The nanobody covered a patch of a YcfA family protein where a helix near the N-terminus and another near the C-terminus present mostly hydrophobic side chains, bordered by charged residues and the acidic tail of the chain. All the structures and binding effects described here were computed, and however plausible, none was measured.

Target: MGKYEKLLFQILRGSSDANISFSDLVKLLSHFGFEMRVKGSHHIFRKDGVEERPNLQKEGSKAKPYQVKQVRNLILKYKLGDEE

Starting nanobody: QVQLVESGGGLVQAGGSLRLSCAASGILSSFFYVGWYRQAPGKERELVAGIIIGFGVTYYADSVKGRFTISRDNAKNTVYLQMNSLKPEDTAVYYCAADKGPGLEYSYWGQGTQVTVSS

Co-folded model of the target and the binder:
């Protein structure tokens, strides 16, 4: 977890939303077991047990704050990473 | 009105240890985030360690990783910072701060406790 613990902390804390790499956000979702399909700039995620199918559109190297908030809300709703 | 009170600071020789306490006047589990910050004279305040209360996810600044440990005791409504292998550059006023949700919705700060590490 150590590599992703810092990123998870940043996302959950919510004070750095404008400063999260899009690729790091995608990697975090993969770490949580989401499968991803890419259609153009759209990154579409799915995981068994998760109702939502997030559709994250890449618009440069940084994730947009609303995308970070969307992922944070998923983490909070499904307790992703909460086993400690 | 929620209050945070730091304690446990003092003078210690390099290589020594201190444990800081941050006592909350309310229920600790009502906070989402608690962090320890430090500020030396003439320097910017920096985050040293943080914990997401509900998740137990922790963060450590690179300068203290492996030496400092943040922990919590919900029954005592207290967050701790165990500081081992202290160095003169750790000398600062240490503050605890807390928020009740993601983002900077509300920030509650203590008054600070001085830590001085002599060579």
């Amino acid at each position: 977890m150590g590599k992703y613990e810092k990123l998870l902390f940043q996302i959950l804390r919510g004070s750095s939303d404008a400063n999260i790499s899009f690729s790091d956000l995608v990697k975090l979702l993969s770490h949580f077991g989401f499968e991803m399909r890419v259609k153009g700039s759209h990154h579409i995620f799915r995981k068994d047990g998760v109702e939502e199918r997030p559709n994250l559109q890449k618009e440069g190297s940084k994730a947009k704050p609303y995308q970070v908030k969307q992922v944070r809300n998923l983490i909070l709703k499904y307790k992703l990473g909460d086993e400690e | 009105q929620v209050q945070l009170v730091e304690s446990g600071g003092g003078l210690v020789q390099a290589g020594g240890s201190l444990r800081l306490s941050c006592a909350a006047s309310g229920i600790l589990s009502s906070f989402f985030y608690v962090g320890w910050y430090r500020q030396a004279p003439g320097k910017e305040r920096e985050l040293v360690a943080g914990i997401i209360i509900g998740f137990g996810v922790t963060y450590y600044a690179d300068s203290v990783k492996g030496r400092f440990t943040i922990s919590r005791d919900n029954a005592k409504n207290t967050v701790y910072l165990q500081m081992n292998s202290l160095k003169p550059e750790d000398t600062a006023v240490y503050y605890c701060a807390a928020d009740k949700g993601p983002g900077l919705e509300y920030s509650y700060w203590g008054q600070g406790t001085q830590v001085t590490v002599s060579s």

Residues are numbered sequentially along each chain, not by an antibody scheme. At the start, the binder's CDR1 residues F32 and Y33 and CDR2 residues I52, F55, V57 and Y59 lay across a patch that included target L8, F9, L12, I75 and L76. Binder T58 met target E5, while CDR3 reached target R13 and R72.

The first variant carried D99E, which in silico left affinity about where it was. This CDR3 residue formed a salt bridge with target R13 as either aspartate or glutamate, so the extra methylene seemed to be tolerated without adding anything. The starting design stayed in place.

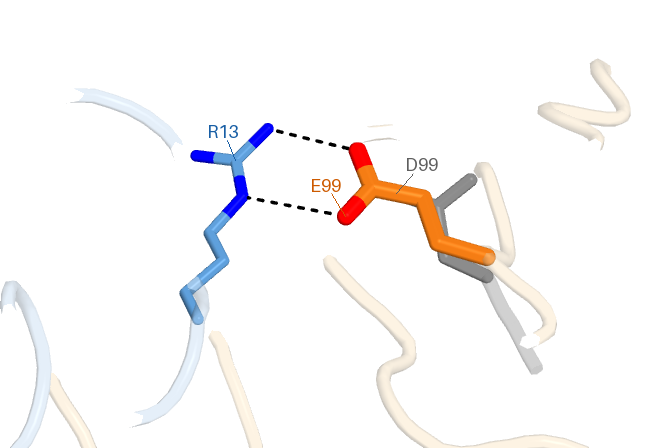
D99E beside target R13, with the old side chain in gray, the new one in orange and the target in blue. Throughout, dashed lines are the polar contacts of just the one model drawn; only those that persist from model to model count as bonds in the text.

According to the prediction, F55W made the binder better at holding the target. The CDR2 phenylalanine had rested against target L12, I75, L76, K79 and D82. Tryptophan kept these, reached L8 and G81, and hydrogen-bonded to the L80 backbone, while binder G54 gained a backbone hydrogen bond with target E83. The larger ring, with its NH donor, probably suited a greasy site edged by exposed backbone. This became the best design so far.

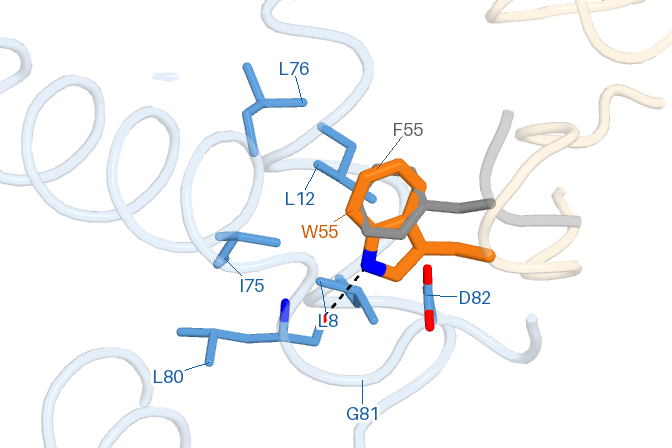
F55W among target L8, L12, I75, L76, L80, G81 and D82.

Next came G54H with D99Y, a pair that weakened predicted binding and was dropped. H54 hydrogen-bonded to target D82 in place of the backbone bond to E83. Y99 lost the salt bridge to target R13, and binder G103 also let go of that arginine. New contacts from binder Y33 to R13 and binder L104 to target S15 apparently did not compensate.

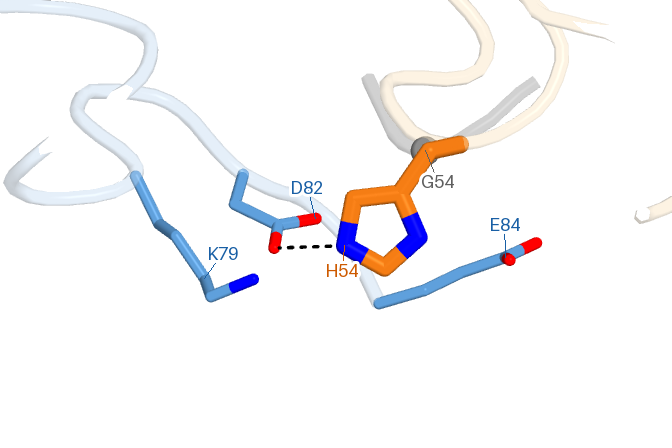
G54H near target K79, D82 and E84.

Relative to the best design so far, G50W seemed to disfavor complex formation strongly. The glycine, at the base of CDR2, had only grazed target F9, and with tryptophan the complex could not be modelled reliably. There was probably no room for so large a ring, and G50 stayed.

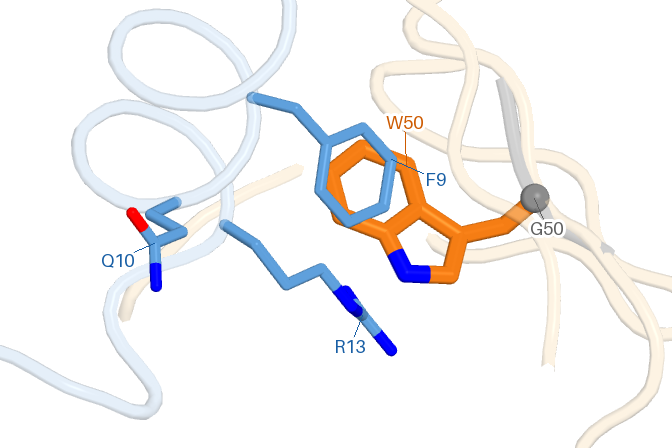
G50W laid onto the earlier design's pose, with target F9, Q10 and R13.

In silico, V57I together with T58F lowered affinity. In CDR2, I57 still touched target L8 and F9 but no longer E5. T58 had hydrogen-bonded to E5 through both backbone and side chain, whereas F58 made no lasting contact. Losing that polar attachment was a plausible cost, though the edits were not separated. Neither was kept.

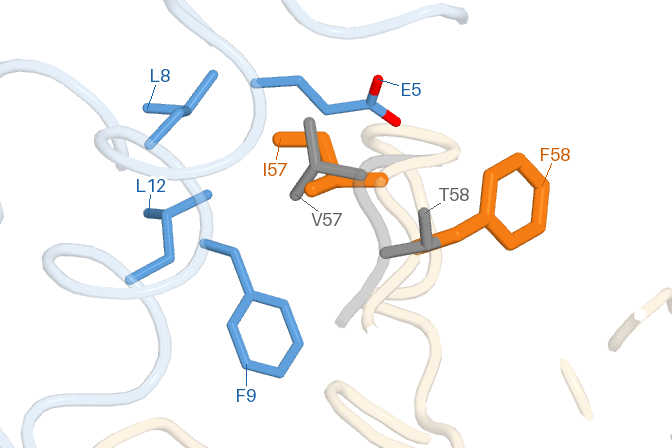
V57I and T58F with target E5, L8, F9 and L12.

The prediction for F32Y with G54R was a firmer hold on the target. Y32 preserved the phenylalanine's contacts with target L12 and L76 and added a hydrogen bond to the L12 backbone. R54 retained the backbone bond to target E83, lay along K79 and formed a salt bridge with D82, a natural match for the acidic tail. Either edit or both could have accounted for the gain, and both were carried forward.

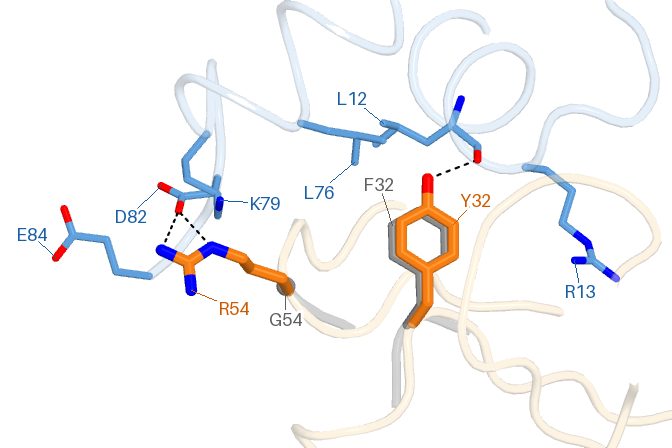
G54R and F32Y with target L12, R13, L76, K79, D82 and E84.

Then came Y32S with R54G, which greatly worsened computed binding. Serine offered a hydroxyl but presumably lacked the reach to use it, and the contacts with target L12 and L76 vanished. G54 merely brushed target D82, without the salt bridge or the backbone bond to E83. Y32 and R54 were retained.

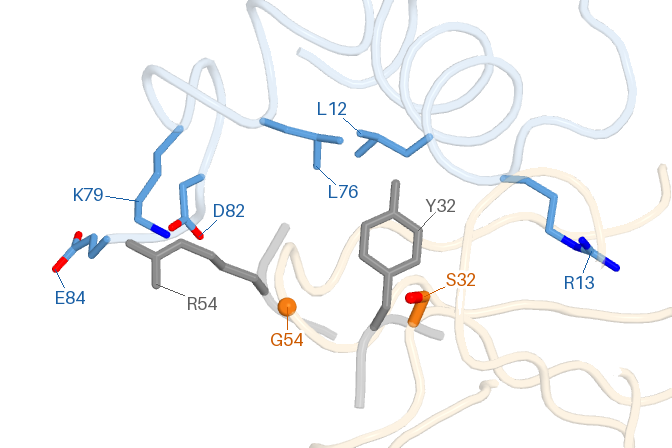
R54G and Y32S with target L12, R13, L76, K79, D82 and E84.

Against the best design so far, F31L with Y106N appeared to favor the complex. Position 31 in CDR1 had no persistent target contact before or after. In CDR3, N106 hydrogen-bonded to target R13, which the tyrosine had not engaged. The binder's L104 backbone also bonded to R13, and its R54 gained a salt bridge with target E84, although framework K65 came near the like-charged target K6. Fuller pairing of R13 may have helped, but neither edit was tested alone. Both were adopted.

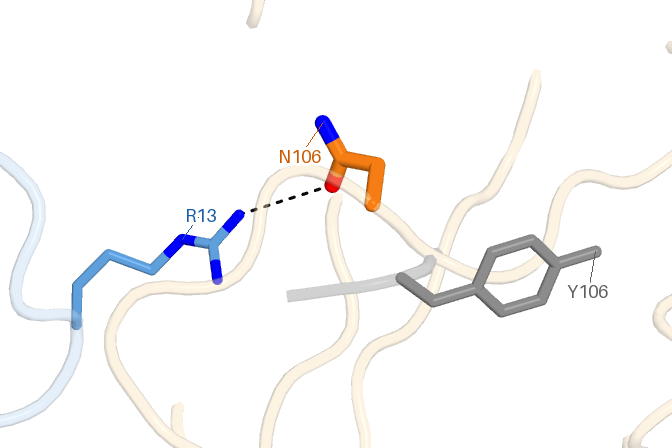
Y106N beside target R13, with the old binder laid onto the new pose.

In silico, W55T reduced affinity sharply and was discarded. Of the tryptophan's broad footprint, threonine kept only target D82, and the pose shifted. Binder S30 and Y32 found new contacts around target K79, but Y32 lost its hydrogen bond to L12, I52 left L12, and Y33 left R13. The large ring seemed to have been setting the position of the whole binder.

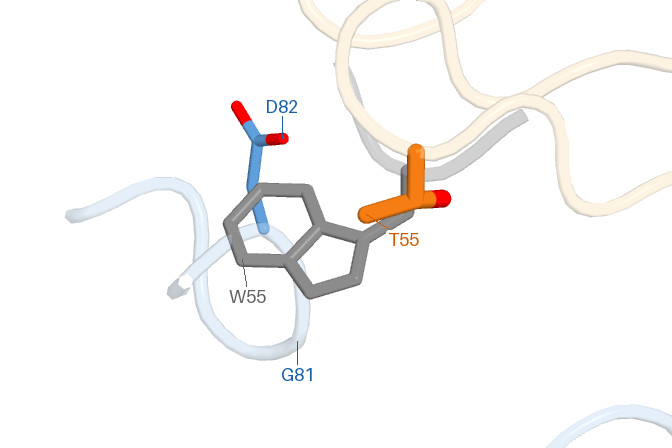
W55T near target G81 and D82, with the old binder laid onto the new pose.

According to the prediction, W55Y with D99E left the binder much worse at holding the target. Y55 covered most of the same site but lost target K79 and hydrogen-bonded to the backbone of I75 instead of L80. E99, tolerated earlier, this time failed to engage target R13. Binder Y32 also lost target L76, and T58 lost a hydrogen bond to E5. With damage at several sites the blame could not be assigned, and neither edit was kept.

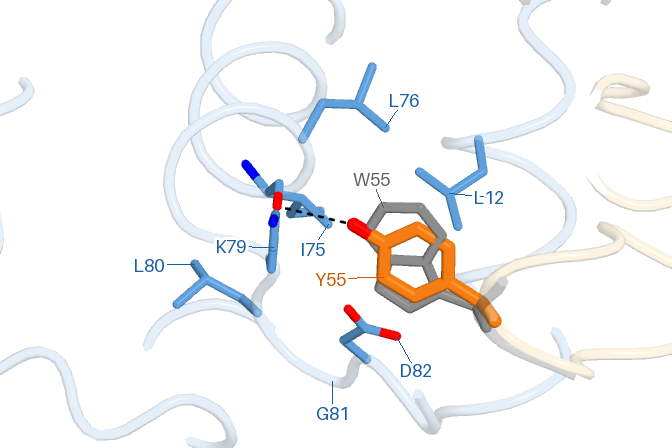
W55Y among target L12, I75, L76, K79, L80, G81 and D82.

Another variant paired I52Y with N106E, which badly impaired predicted binding and was set aside. I52 had nestled against target F9, L12 and R13, and N106 had hydrogen-bonded to R13. No trustworthy pose emerged for the variant. Tyrosine may have crowded the center of the interface, but the glutamate's part remained unknown.

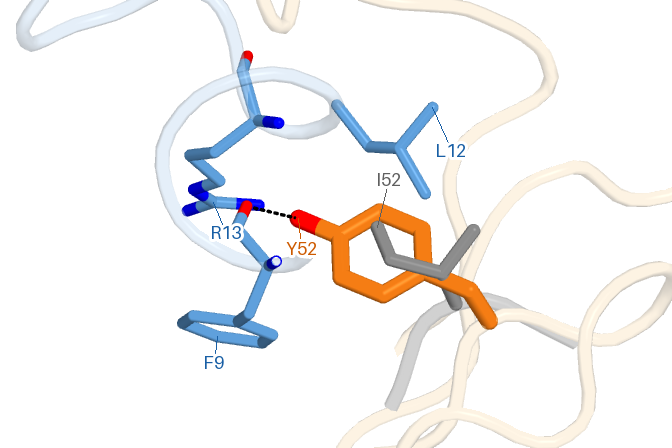
I52Y with target F9, L12 and R13.

Compared with the best design so far, I52V with R54S seemed much less favorable to the complex. The shorter valine kept target F9 and L12 but lost R13. Serine only skimmed the tail, giving up the salt bridges to target D82 and E84 and the backbone bond to E83. Both losses could have mattered, and I52 and R54 stayed.

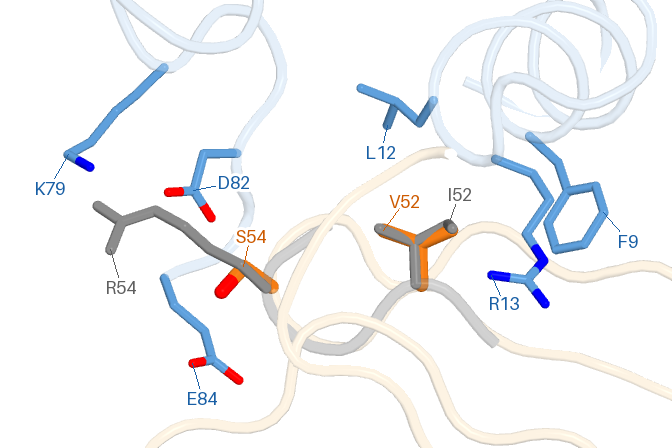
R54S and I52V with target F9, L12, R13, K79, D82 and E84.

In silico, T58Y lowered affinity and was not kept. The threonine's hydrogen bonds to target E5 gave way to glancing contacts with M1 and F9. This single edit echoed the variant containing T58F and suggested that a small polar residue suited this edge better than an aromatic ring.

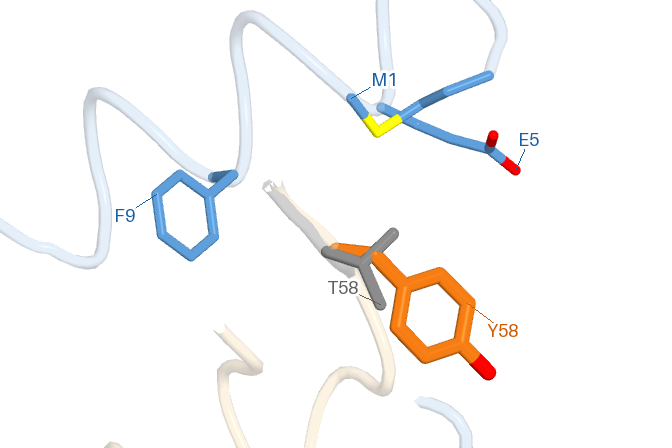
T58Y with target M1, E5 and F9.

The prediction for P102W with G103Y was a far weaker hold. In CDR3, W102 still leaned on target R72, as the proline had, but Y103 lost the backbone hydrogen bond to target R13, and binder I52 lost contact with that arginine too. Proline and glycine often shape tight turns, so replacing both may have distorted the loop. The pair was dropped.

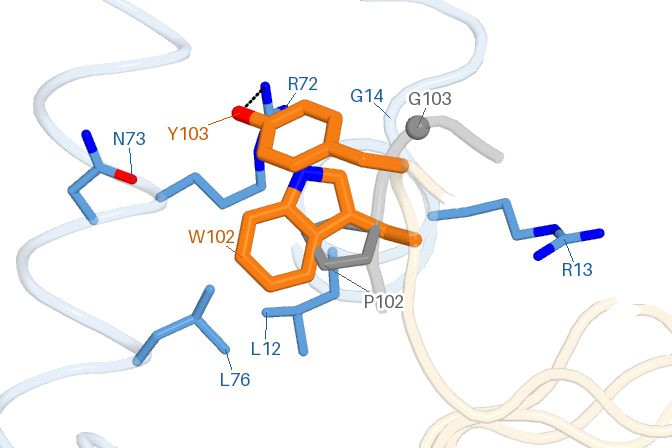
P102W and G103Y with target L12, R13, G14, R72, N73 and L76.

Then there was Y59R, which left computed binding essentially alone. Tyrosine and arginine both lay against target F9, suggesting that a long side chain could cover it without being aromatic. With no gain, Y59 remained.

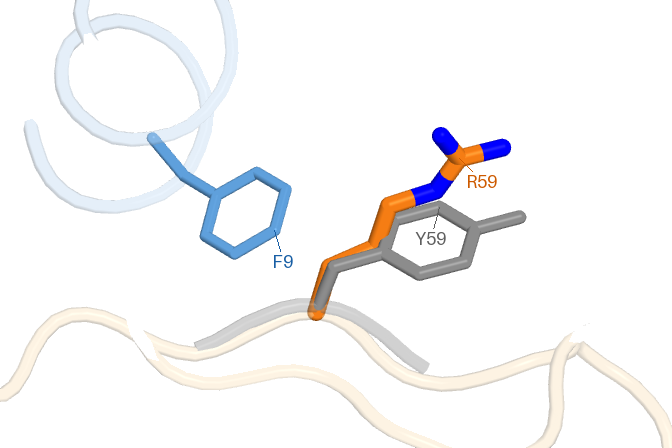
Y59R beside target F9.

Relative to the best design so far, I51Y appeared to disfavor the complex heavily. Both residues made only marginal contact with target F9, and binder R54 lost its close fit against target D82. The contacts did little to explain so large a drop, though the ring may have disturbed the support beneath CDR2. I51 was retained.

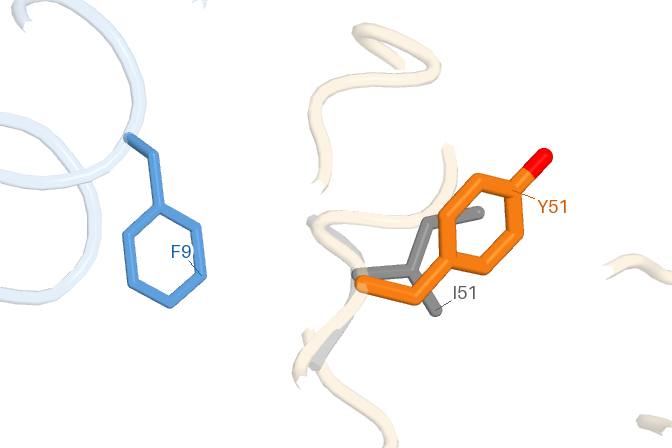
I51Y near target F9.

In silico, G56S with D99R cut affinity severely and was rejected. S56 settled against target E83, which the glycine had hardly reached, but the salt bridge from the binder's framework R72 to E83 disappeared. R99 put a positive charge beside target R13 in place of a salt bridge, and binder L104 and N106 lost their hydrogen bonds to it. Repulsion was a likely contributor, though the serine could not be cleared.

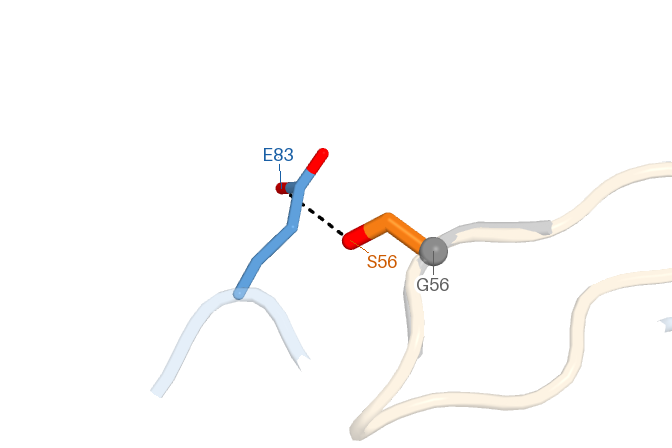
G56S beside target E83.

According to the prediction, G101E loosened the binder's hold. The CDR3 glycine had lain just within reach of target R13, and the glutamate found no stable partner. The contacts offered little explanation, but a nearby arginine was evidently not enough to make an added acid useful. G101 stayed.

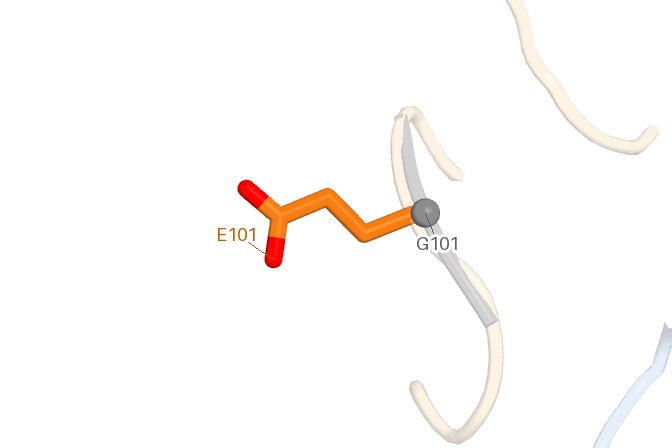
G101E, with no target residue close enough to be drawn.

The pairing of W55F with N106H worsened predicted binding greatly and was not adopted. H106 still hydrogen-bonded to target R13. F55 kept the tryptophan's nonpolar contacts but could not bond to the target L80 backbone. Binder Y32 lost target L76, I52 lost R13, and R54 lost its salt bridge to E84 while its charge came near K79. This agreed with the earlier gain from F55W alone, although the histidine may have contributed.

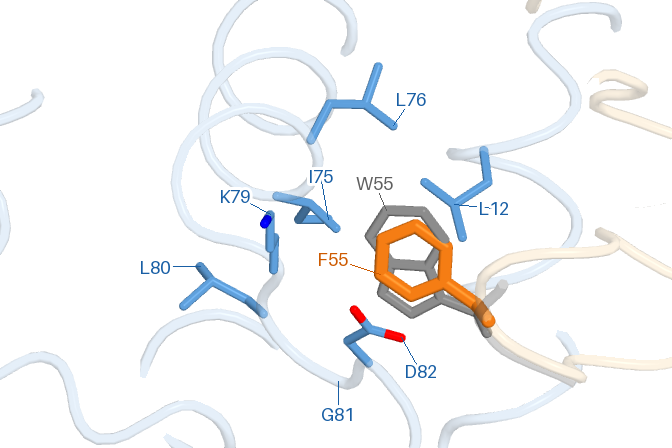
W55F among target L12, I75, L76, K79, L80, G81 and D82.

The best design overall carried F31L, F32Y, G54R, F55W and Y106N. It was predicted to bind far better than the start, and its interface was modelled with confidence.

Final nanobody: QVQLVESGGGLVQAGGSLRLSCAASGILSSLYYVGWYRQAPGKERELVAGIIIRWGVTYYADSVKGRFTISRDNAKNTVYLQMNSLKPEDTAVYYCAADKGPGLENSYWGQGTQVTVSS

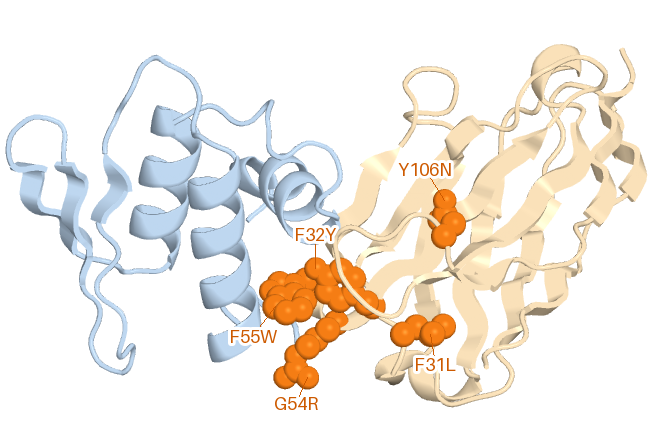
The whole final complex, with the target in pale blue, the binder in pale orange and the side chains that differ from the start as orange spheres.

For this target, the predictions favored hydrophobic cover with hydrogen bonds at its rim. The clearest preference was for tryptophan at binder position 55, spanning target L12, I75 and L76 and bonding to the L80 backbone. Beside it, the best design had tyrosine at 32 reaching the L12 backbone, and Y33, I52 and V57 over target F9, where position 59 accepted tyrosine or arginine. Around that core, the predictions favored arginine at 54 for target D82 and E84, threonine at 58 for E5, and an acid at 99 for R13, supported by N106 and the backbone of G103 and L104. Several of these preferences rested on paired edits and were correspondingly less certain.

The changes to avoid, by the same predictions, were bulky rings at binder positions 50, 51 and 58, a smaller residue at 55, and glutamate at 101. Paired edits also argued against shrinking 32 or 54, resizing I52, placing a positive charge at 99, or building up P102 and G103 in the CDR3 loop.